Stepwise mutation of an antibody Fv against NATD1

The target was protein NATD1 from the willistoni subgroup, possibly a single domain of it: MAKKQYPIIQEKRFFYIEIDGIRADLRYSVKDGTMIFWHTNVPEELGGQGVGKALAKVALDYALRNGLFLVIKCQFVQHYIDKYEPQYAKYLIR

The starting Fv, numbered sequentially along each chain, was: VH: QVQLVQSGAEVKKPGASVKVSCKVSGYDFSYAAIHWVRQAPGKGLEWMGGFSGFVRNAIYAQKFQGRVTMTEDTSTDTAYMELSSLRSEDTAVYYCATLDPVFYLQNDEYPWGQGTLVTVSS VL: QSVVTQPPSVSAAPGQKVTISCSGSSSDTGLLFVSWYQQLPGTAPKLLIYDNNKRASGIPDRFSGSKSGTSATLGITGLQTGDEADYYCGTLDGPPRGRVFGGGTKLTVL

Predicted structure:
């Protein structure tokens, strides 16, 4: 049975992943050299698959690669930084 | 497939400006982050800056602040780097490059342009 | 000033293994998204390794990357005379500085 891979896609206001017609997303905005992360929404059907972690990783890495500072309004993304990527803290602003 | 094709070699006098172009094909230019890296003869790679098309943001290495401008023309899929107030130490090969993953593509190609030699001499 | 340091040269015989290090100056230079580039004489740099340890498309598995703390390593096994080149690591620098390359390592295959 072949493994199926699902890409994370960037739109102007969110990153998303779609698995079998069900979508999880991470909402953001960009202003004045800063990327603001507002919400992570992972439907219950997609729970337990690491989808939220994958969204957070892609979104944060995108911001850092593009020289953007971080403002985190999303508790899930803040927890992700604290637990998995504490070195990203130096890019945080308020 | 992604290709970056640069403008030809330039010879400039001290105090002049140079503008190098980098035409991008095989890639949605709106997602491009095009970086500029130079290499003086016999020297290493030196990052000059980058322009991120999707968020329309330019970042310049501190050494070049005030002398460099990086722009894009989405109608021609062309990135530009302009360096002003040229000095002999600006003699180098100038590369445009993708230094980041091409947005959600299934391949791992990060192509560089072929390089543009800029010679600054009196 | 954040500096990323590479040895200026390394050498080994054909068929042997060599490693090339890439070191940051502190945890603040952290070595984020380490990439490794090969530059053959007279050519543009070519990506070998990205995101610390992932091989770029078409790169044979005798090239490998690893990262631990403020140090990253490019490994090359089964050395061939065609591997003689300059090798650079690249990484993010602290905000808002953007990117930095190591000074480069000349590999000689003897």
């Amino acid at each position: 049975m072949a493994k199926k891979q699902y890409p994370i896609i960037q739109e102007k206001r969110f990153f998303y992943i779609e698995i079998d017609g069900i979508r999880a997303d991470l909402r953001y905005s960009v202003k004045d050299g800063t990327m603001i992360f507002w919400h992570t929404n992972v439907p219950e059907e997609l729970g337990g698959q690491g989808v939220g972690k994958a969204l957070a990783k892609v979104a944060l890495d995108y911001a850092l690669r593009n020289g953007l500072f971080l403002v985190i309004k999303c508790q899930f993304v803040q927890h992700y930084i604290d637990k998995y990527e504490p070195q990203y803290a130096k890019y945080l602003i308020r | 497939q992604v290709q970056l094709v640069q403008s030809g070699a330039e010879v400039k006098k001290p105090g002049a400006s140079v503008k190098v172009s980098c035409k991008v094909s095989g890639y949605d230019f709106s997602y491009a982050a095009i970086h500029w890296v130079r290499q003086a003869p016999g020297k290493g790679l030196e990052w000059m800056g980058g322009f991120s098309g999707f968020v329309r943001n330019a970042i310049y290495a501190q050494k070049f602040q005030g002398r460099v401008t990086m722009t894009e023309d989405t109608s021609t899929d062309t990135a530009y780097m302009e360096l002003s107030s040229l000095r002999s130490e600006d003699t180098a090969v100038y590369y445009c490059a993708t230094l980041d993953p091409v947005f959600y593509l299934q391949n791992d190609e990060y192509p560089w342009g072929q390089g543009t030699l800029v010679t600054v001499s009196s | 000033q954040s500096v990323v340091t590479q040895p200026p040269s390394v050498s080994a015989a054909p068929g042997q293994k060599v490693t090339i290090s890439c070191s940051g100056s502190s945890s603040d230079t952290g070595l984020l998204f380490v990439s490794w580039y090969q530059q053959l004489p007279g050519t543009a740099p070519k990506l070998l390794i990205y995101d610390n340890n992932k091989r770029a498309s078409g790169i044979p598995d005798r090239f490998s990357g690893s990262k631990s703390g403020t140090s990253a390593t490019l490994g090359i096994t089964g050395l061939q005379t065609g591997d003689e080149a300059d090798y650079y690591c690249g990484t993010l620098d602290g905000p808002p500085r953007g990117r930095v390359f190591g000074g480069g390592t000349k590999l000689t295959v003897l």

All structures and binding outcomes described here were computed, and none was measured.

The first step examined VL D28N and G30D, which were predicted to enhance binding. Both CDR-L1 positions had only grazed target K90. N28 made no stable contact, but D30 formed a salt bridge with that helical lysine. The charge pairing plausibly supplied the gain, although neither mutation was tested alone. This variant became the template, the design on which further mutations were made.

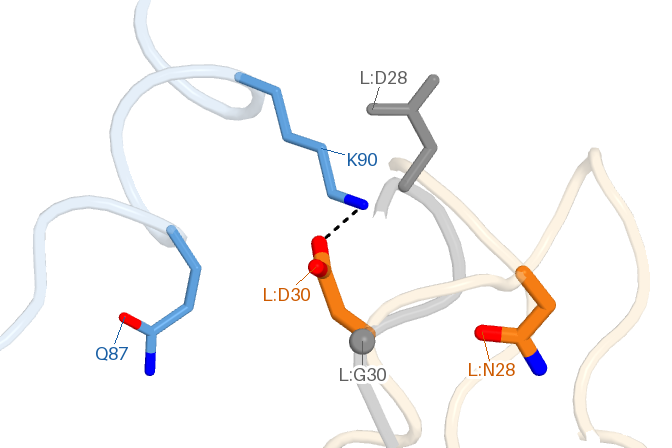
VL G30D and D28N beside target Q87 and K90, with old side chains gray, new ones orange and target residues blue. Here and below, any dashes link polar atoms that lie close in one sampled model; the text follows the consensus of the predictions, so the two can differ.

Relative to the template, VH Y31G and F54H with VL D51W and R99Q probably bound far worse. VH Y31 and F54 had covered target Q10 to K12, while VL D51 and R99 had held target R65 by a salt bridge and a backbone hydrogen bond. The variant could not be placed reliably, perhaps because both patches were disturbed at once.

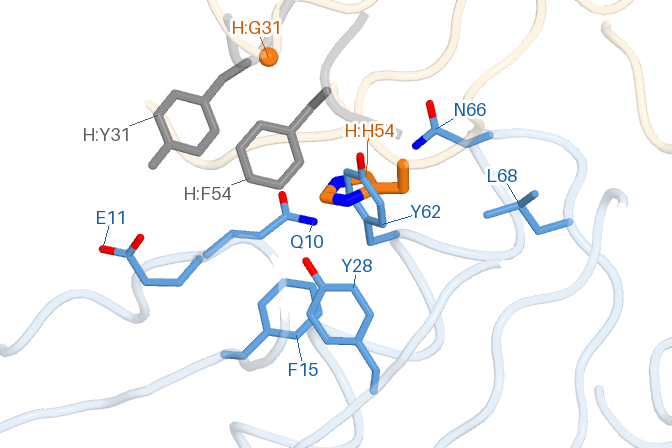
VH F54H and Y31G, laid onto the template's pose, near target Q10, E11, Y28 and Y62.

In the third step, VH I59S and F103Y with VL P95V and R99K were predicted to render the binder far less potent. VH S59 lost contact with target G67, and VL V95 with target K90 and Y91. VL K99 replaced a hydrogen bond with a positive charge close to target R65, a likely source of repulsion. VH Y103 still rested against target V58.

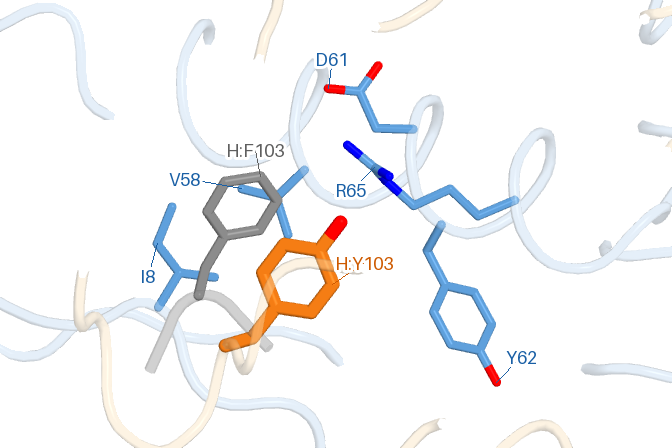
VH F103Y with target I8, V58, D61, Y62 and R65.

Once VH F54V and D100E and VL P96R were introduced, the Fv became a weaker binder in the model. The smaller VH V54 left target Q10 to K12 for V30 and Y62, suggesting that a ring was needed to span the former stretch. VH E100 scarcely reached target R65, and VL R96 kept target F69 but lost G67.

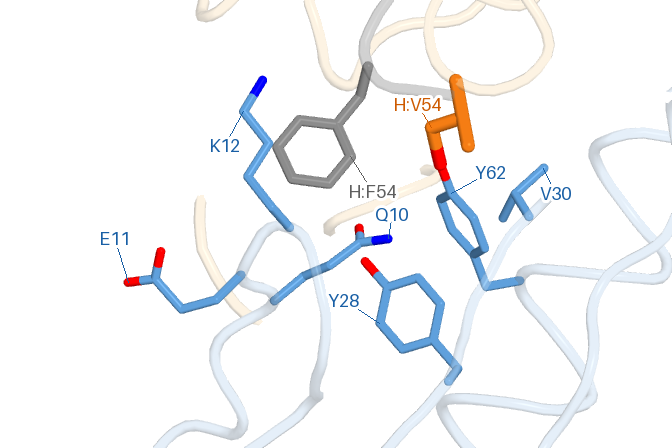
VH F54V with target Q10, E11, K12, V30 and Y62.

VH Y104V with VL F33S, P95D and R99N had essentially no effect on predicted binding. Packing against target I9, L64 and K90 was lost at the mutated positions. In a shifted pose, however, VL S33 hydrogen-bonded to target K57, D61 and Y88, and VL N99 to target R65, so polar contacts may have compensated. The template was kept.

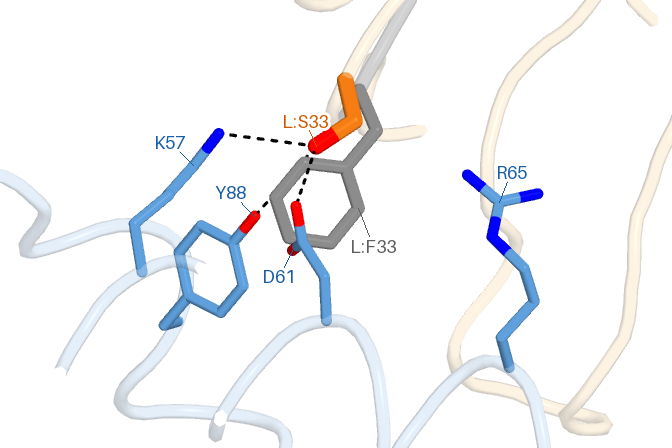
VL F33S with target K57, D61, R65 and Y88, the old binder laid onto the new pose.

The sixth step examined VL D51W and G94R, which were predicted to reduce binding greatly. No reliable pose emerged. VL G94 had only brushed target Y91, whereas VL D51 had paired with target R65. Replacing that acid with a bulky, neutral ring was a plausible cause, though the added arginine could also have contributed.

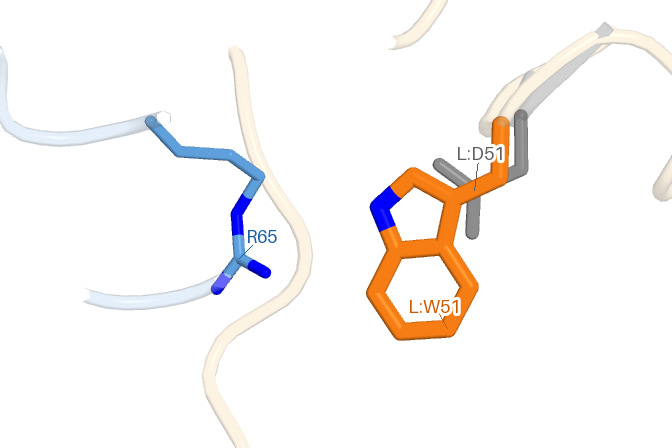
VL D51W with target R65.

Compared with the template, VH N57Y, D100E and Y104K probably bound about the same. Y57 gave up a hydrogen bond to the backbone of target N66 and lay against the target's loop residues G33 and L68. VH E100 gained a salt bridge to target R65, while VH K104 lost target I9. These changes may have cancelled out, and the variant was not retained.

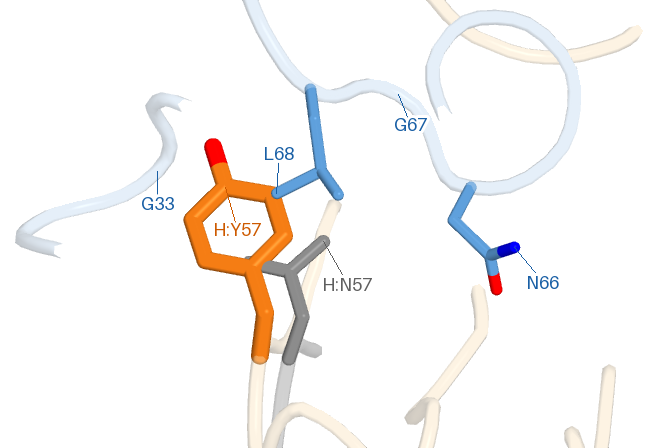
VH N57Y with target G33, N66, G67 and L68.

VH F54Y and P101K were expected to make the binder much less potent. Y54 preserved the ring's packing and hydrogen-bonded to the backbone of target E11 and K12. In CDR-H3, K101 lost the proline's contact with target R65, and VH Y104 left target I9. The lysine, positively charged like that arginine, seemed the likelier cause.

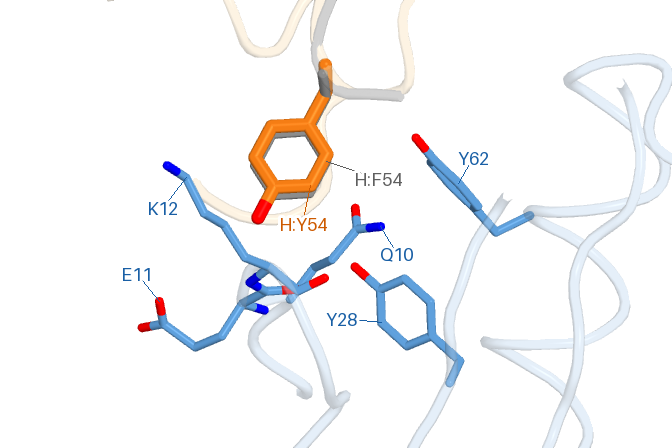
VH F54Y with target Q10, E11, K12, Y28 and Y62.

With VH F103I and VL D30E, L32H and P96Q in place, the Fv became a far weaker predicted binder. The template had made hydrophobic contacts through VH F103 to target V58, VL L32 to target Y88 and Y91, and VL P96 to target F69. Smaller or more polar replacements may have undermined these, but the pose was too uncertain to tell.

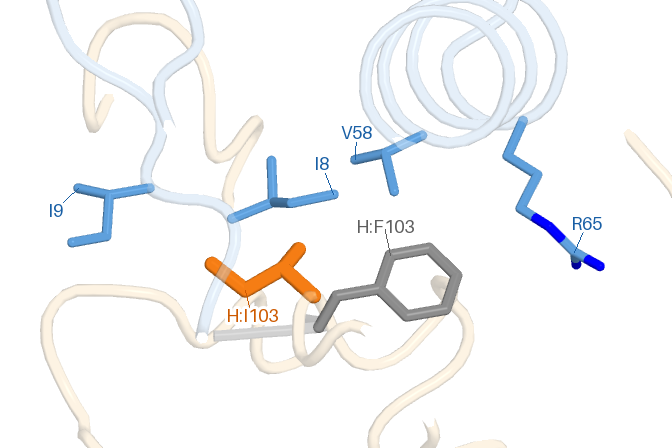
VH F103I with target I8, I9, V58 and R65.

VL L32P and D51S were computed to be strongly unfavorable. They removed the leucine that lay against target Y88 and Y91 and the charge that paired with target R65, and no dependable pose remained. Proline may also have distorted CDR-L1.

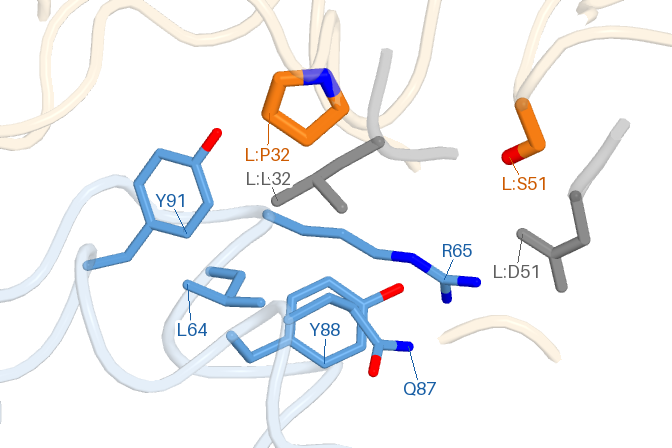
VL L32P and D51S with target L64, R65, Q87, Y88 and Y91.

The eleventh step examined VH S52N, I59L and F103Y with VL D30Y, and the prediction was enhanced binding. The longer VH N52 hydrogen-bonded to both Y62 and N66 on the target helix, where serine had reached only N66. VH Y103 stayed on target V58, and VH L59 only skimmed target G67. VL Y30 exchanged the salt bridge to target K90 for packing against Q87, so that bridge appeared replaceable. No single mutation could be credited, and all four entered the template.

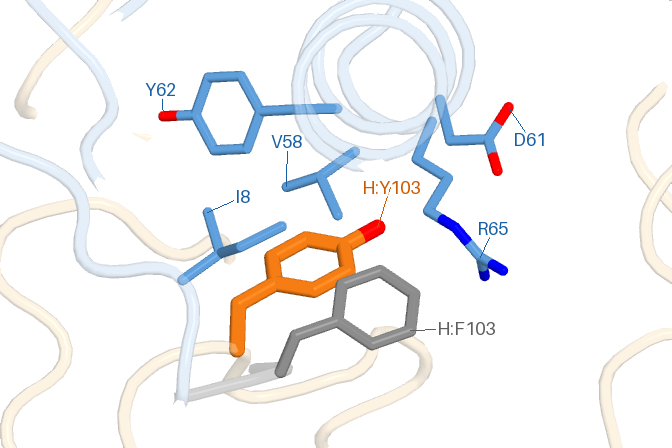
VH F103Y among target I8, V58, D61, Y62 and R65.

Relative to this template, VH Y31Q, V55K, Y103V and Y104L probably bound far worse. None of the new residues held a stable contact. The three tyrosines had reached target I9, Q10, E11 and V58, and VH V55 had sat against target V30, Y62 and L68, a hydrophobic patch presumably ill suited to lysine.

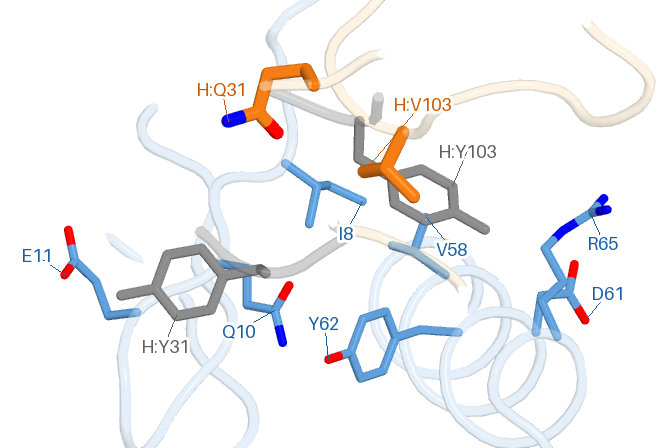
VH Y103V and Y31Q with target Q10, E11, V58 and Y62.

VL F33W, L92F, P95W and R99E were predicted to leave the binder about equally potent. The pose shifted, and the three larger rings settled around target L64 and R65. VL E99 formed a salt bridge with target R65 as VL D51 lost its own, so one acid may simply have stood in for the other. The template was unchanged.

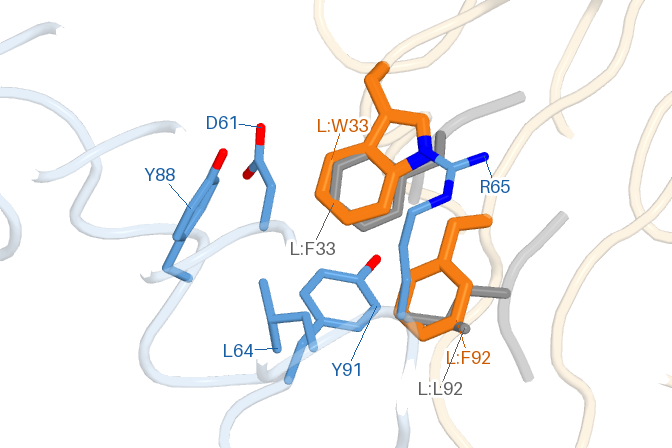
VL F33W and L92F with target D61, L64, R65, Y88 and Y91.

Once VH Y31E and Y103G and VL D51E and R99K were introduced, modelled binding became far weaker. VH E31 lost target Q10 to K12, and VH G103 lost target V58. VL E51 maintained the salt bridge to target R65, but VL K99 hardly met that residue. The bridge alone was apparently not enough.

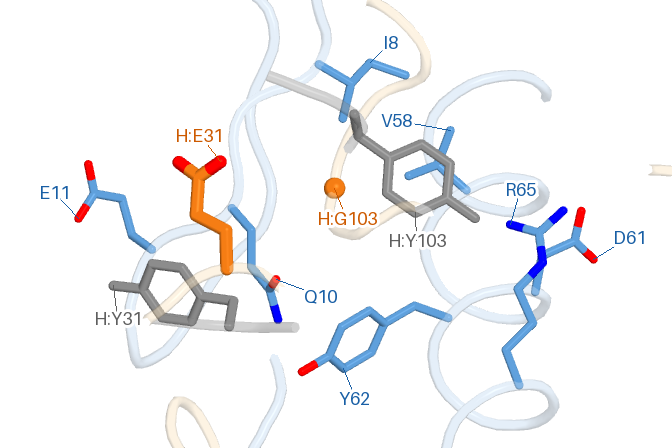
VH Y31E and Y103G with target Q10, E11, V58 and R65.

VH A33N, V55I and N57Y were together computed to be favorable. N33 hydrogen-bonded to target N66, which alanine had scarcely reached. VH I55 stayed against target V30 and Y62, while VH Y57 covered target G33 and L68 but gave up its bond to the N66 backbone. N57Y had earlier appeared in a neutral combination, so the new bond from VH N33 may have offset that loss. All three joined the template.

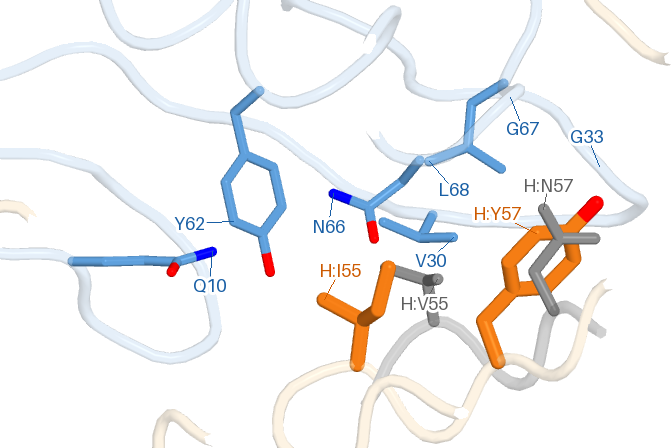
VH V55I and N57Y with target V30, G33, Y62, N66 and L68.

The sixteenth step examined VH Y57F and D100S, which were predicted to leave binding about the same. F57 kept the contacts with target G33 and L68, suggesting that the ring mattered more than the hydroxyl. VH S100 largely withdrew from target R65 at little apparent cost. The template was kept.

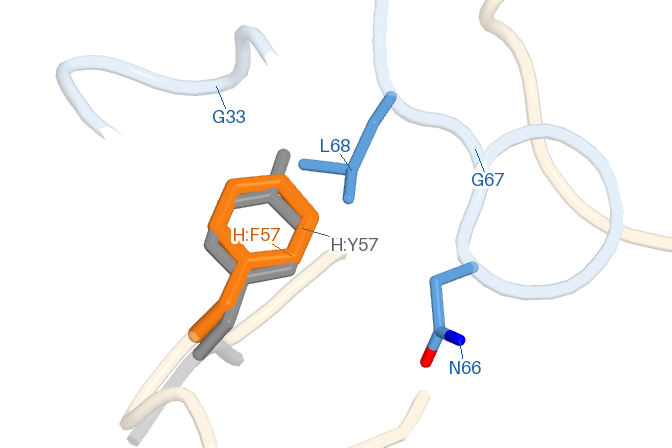
VH Y57F with target G33, N66, G67 and L68.

The best design came from the fifteenth step and carried VH A33N, S52N, V55I, N57Y, I59L and F103Y with VL D28N and G30Y. Its interface was modelled with confidence, and it was predicted to bind far better than the starting Fv.

Its sequence was: VH: QVQLVQSGAEVKKPGASVKVSCKVSGYDFSYANIHWVRQAPGKGLEWMGGFNGFIRYALYAQKFQGRVTMTEDTSTDTAYMELSSLRSEDTAVYYCATLDPVYYLQNDEYPWGQGTLVTVSS VL: QSVVTQPPSVSAAPGQKVTISCSGSSSNTYLLFVSWYQQLPGTAPKLLIYDNNKRASGIPDRFSGSKSGTSATLGITGLQTGDEADYYCGTLDGPPRGRVFGGGTKLTVL

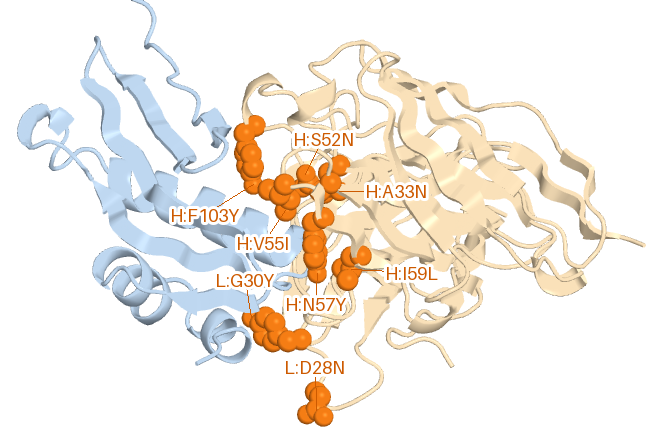
The final complex, with the target pale blue, the binder pale orange and side chains that differ from the start as orange spheres.

Because mutations always came in groups, the preferences at single positions remained inferences. The predictions favored a binder that enclosed target R65 with an acid at VL 51, proline at VH 101, a ring at VL 33 and a hydrogen bond from VL R99, although asparagine or glutamate at VL 99 and serine at VL 33 were tolerated in shifted poses. On the same helix, they favored asparagines at VH 33 and 52 as hydrogen-bonding partners for target N66 and Y62.

Around this center, they favored aromatic residues at VH 31 and 54 for target Q10 to K12, at VH 103 for target V58, and at VH 57 for target G33 and L68. Branched hydrophobic residues suited VH 55, against target V30 and Y62, and VL 32, against target Y91. VH 100 and 104 were more permissive. The predictions argued against stripping the rings from VH 31, 54 or 103, removing the charge at VL 51, and placing lysine at VH 55 or near target R65 at VH 101 or VL 99.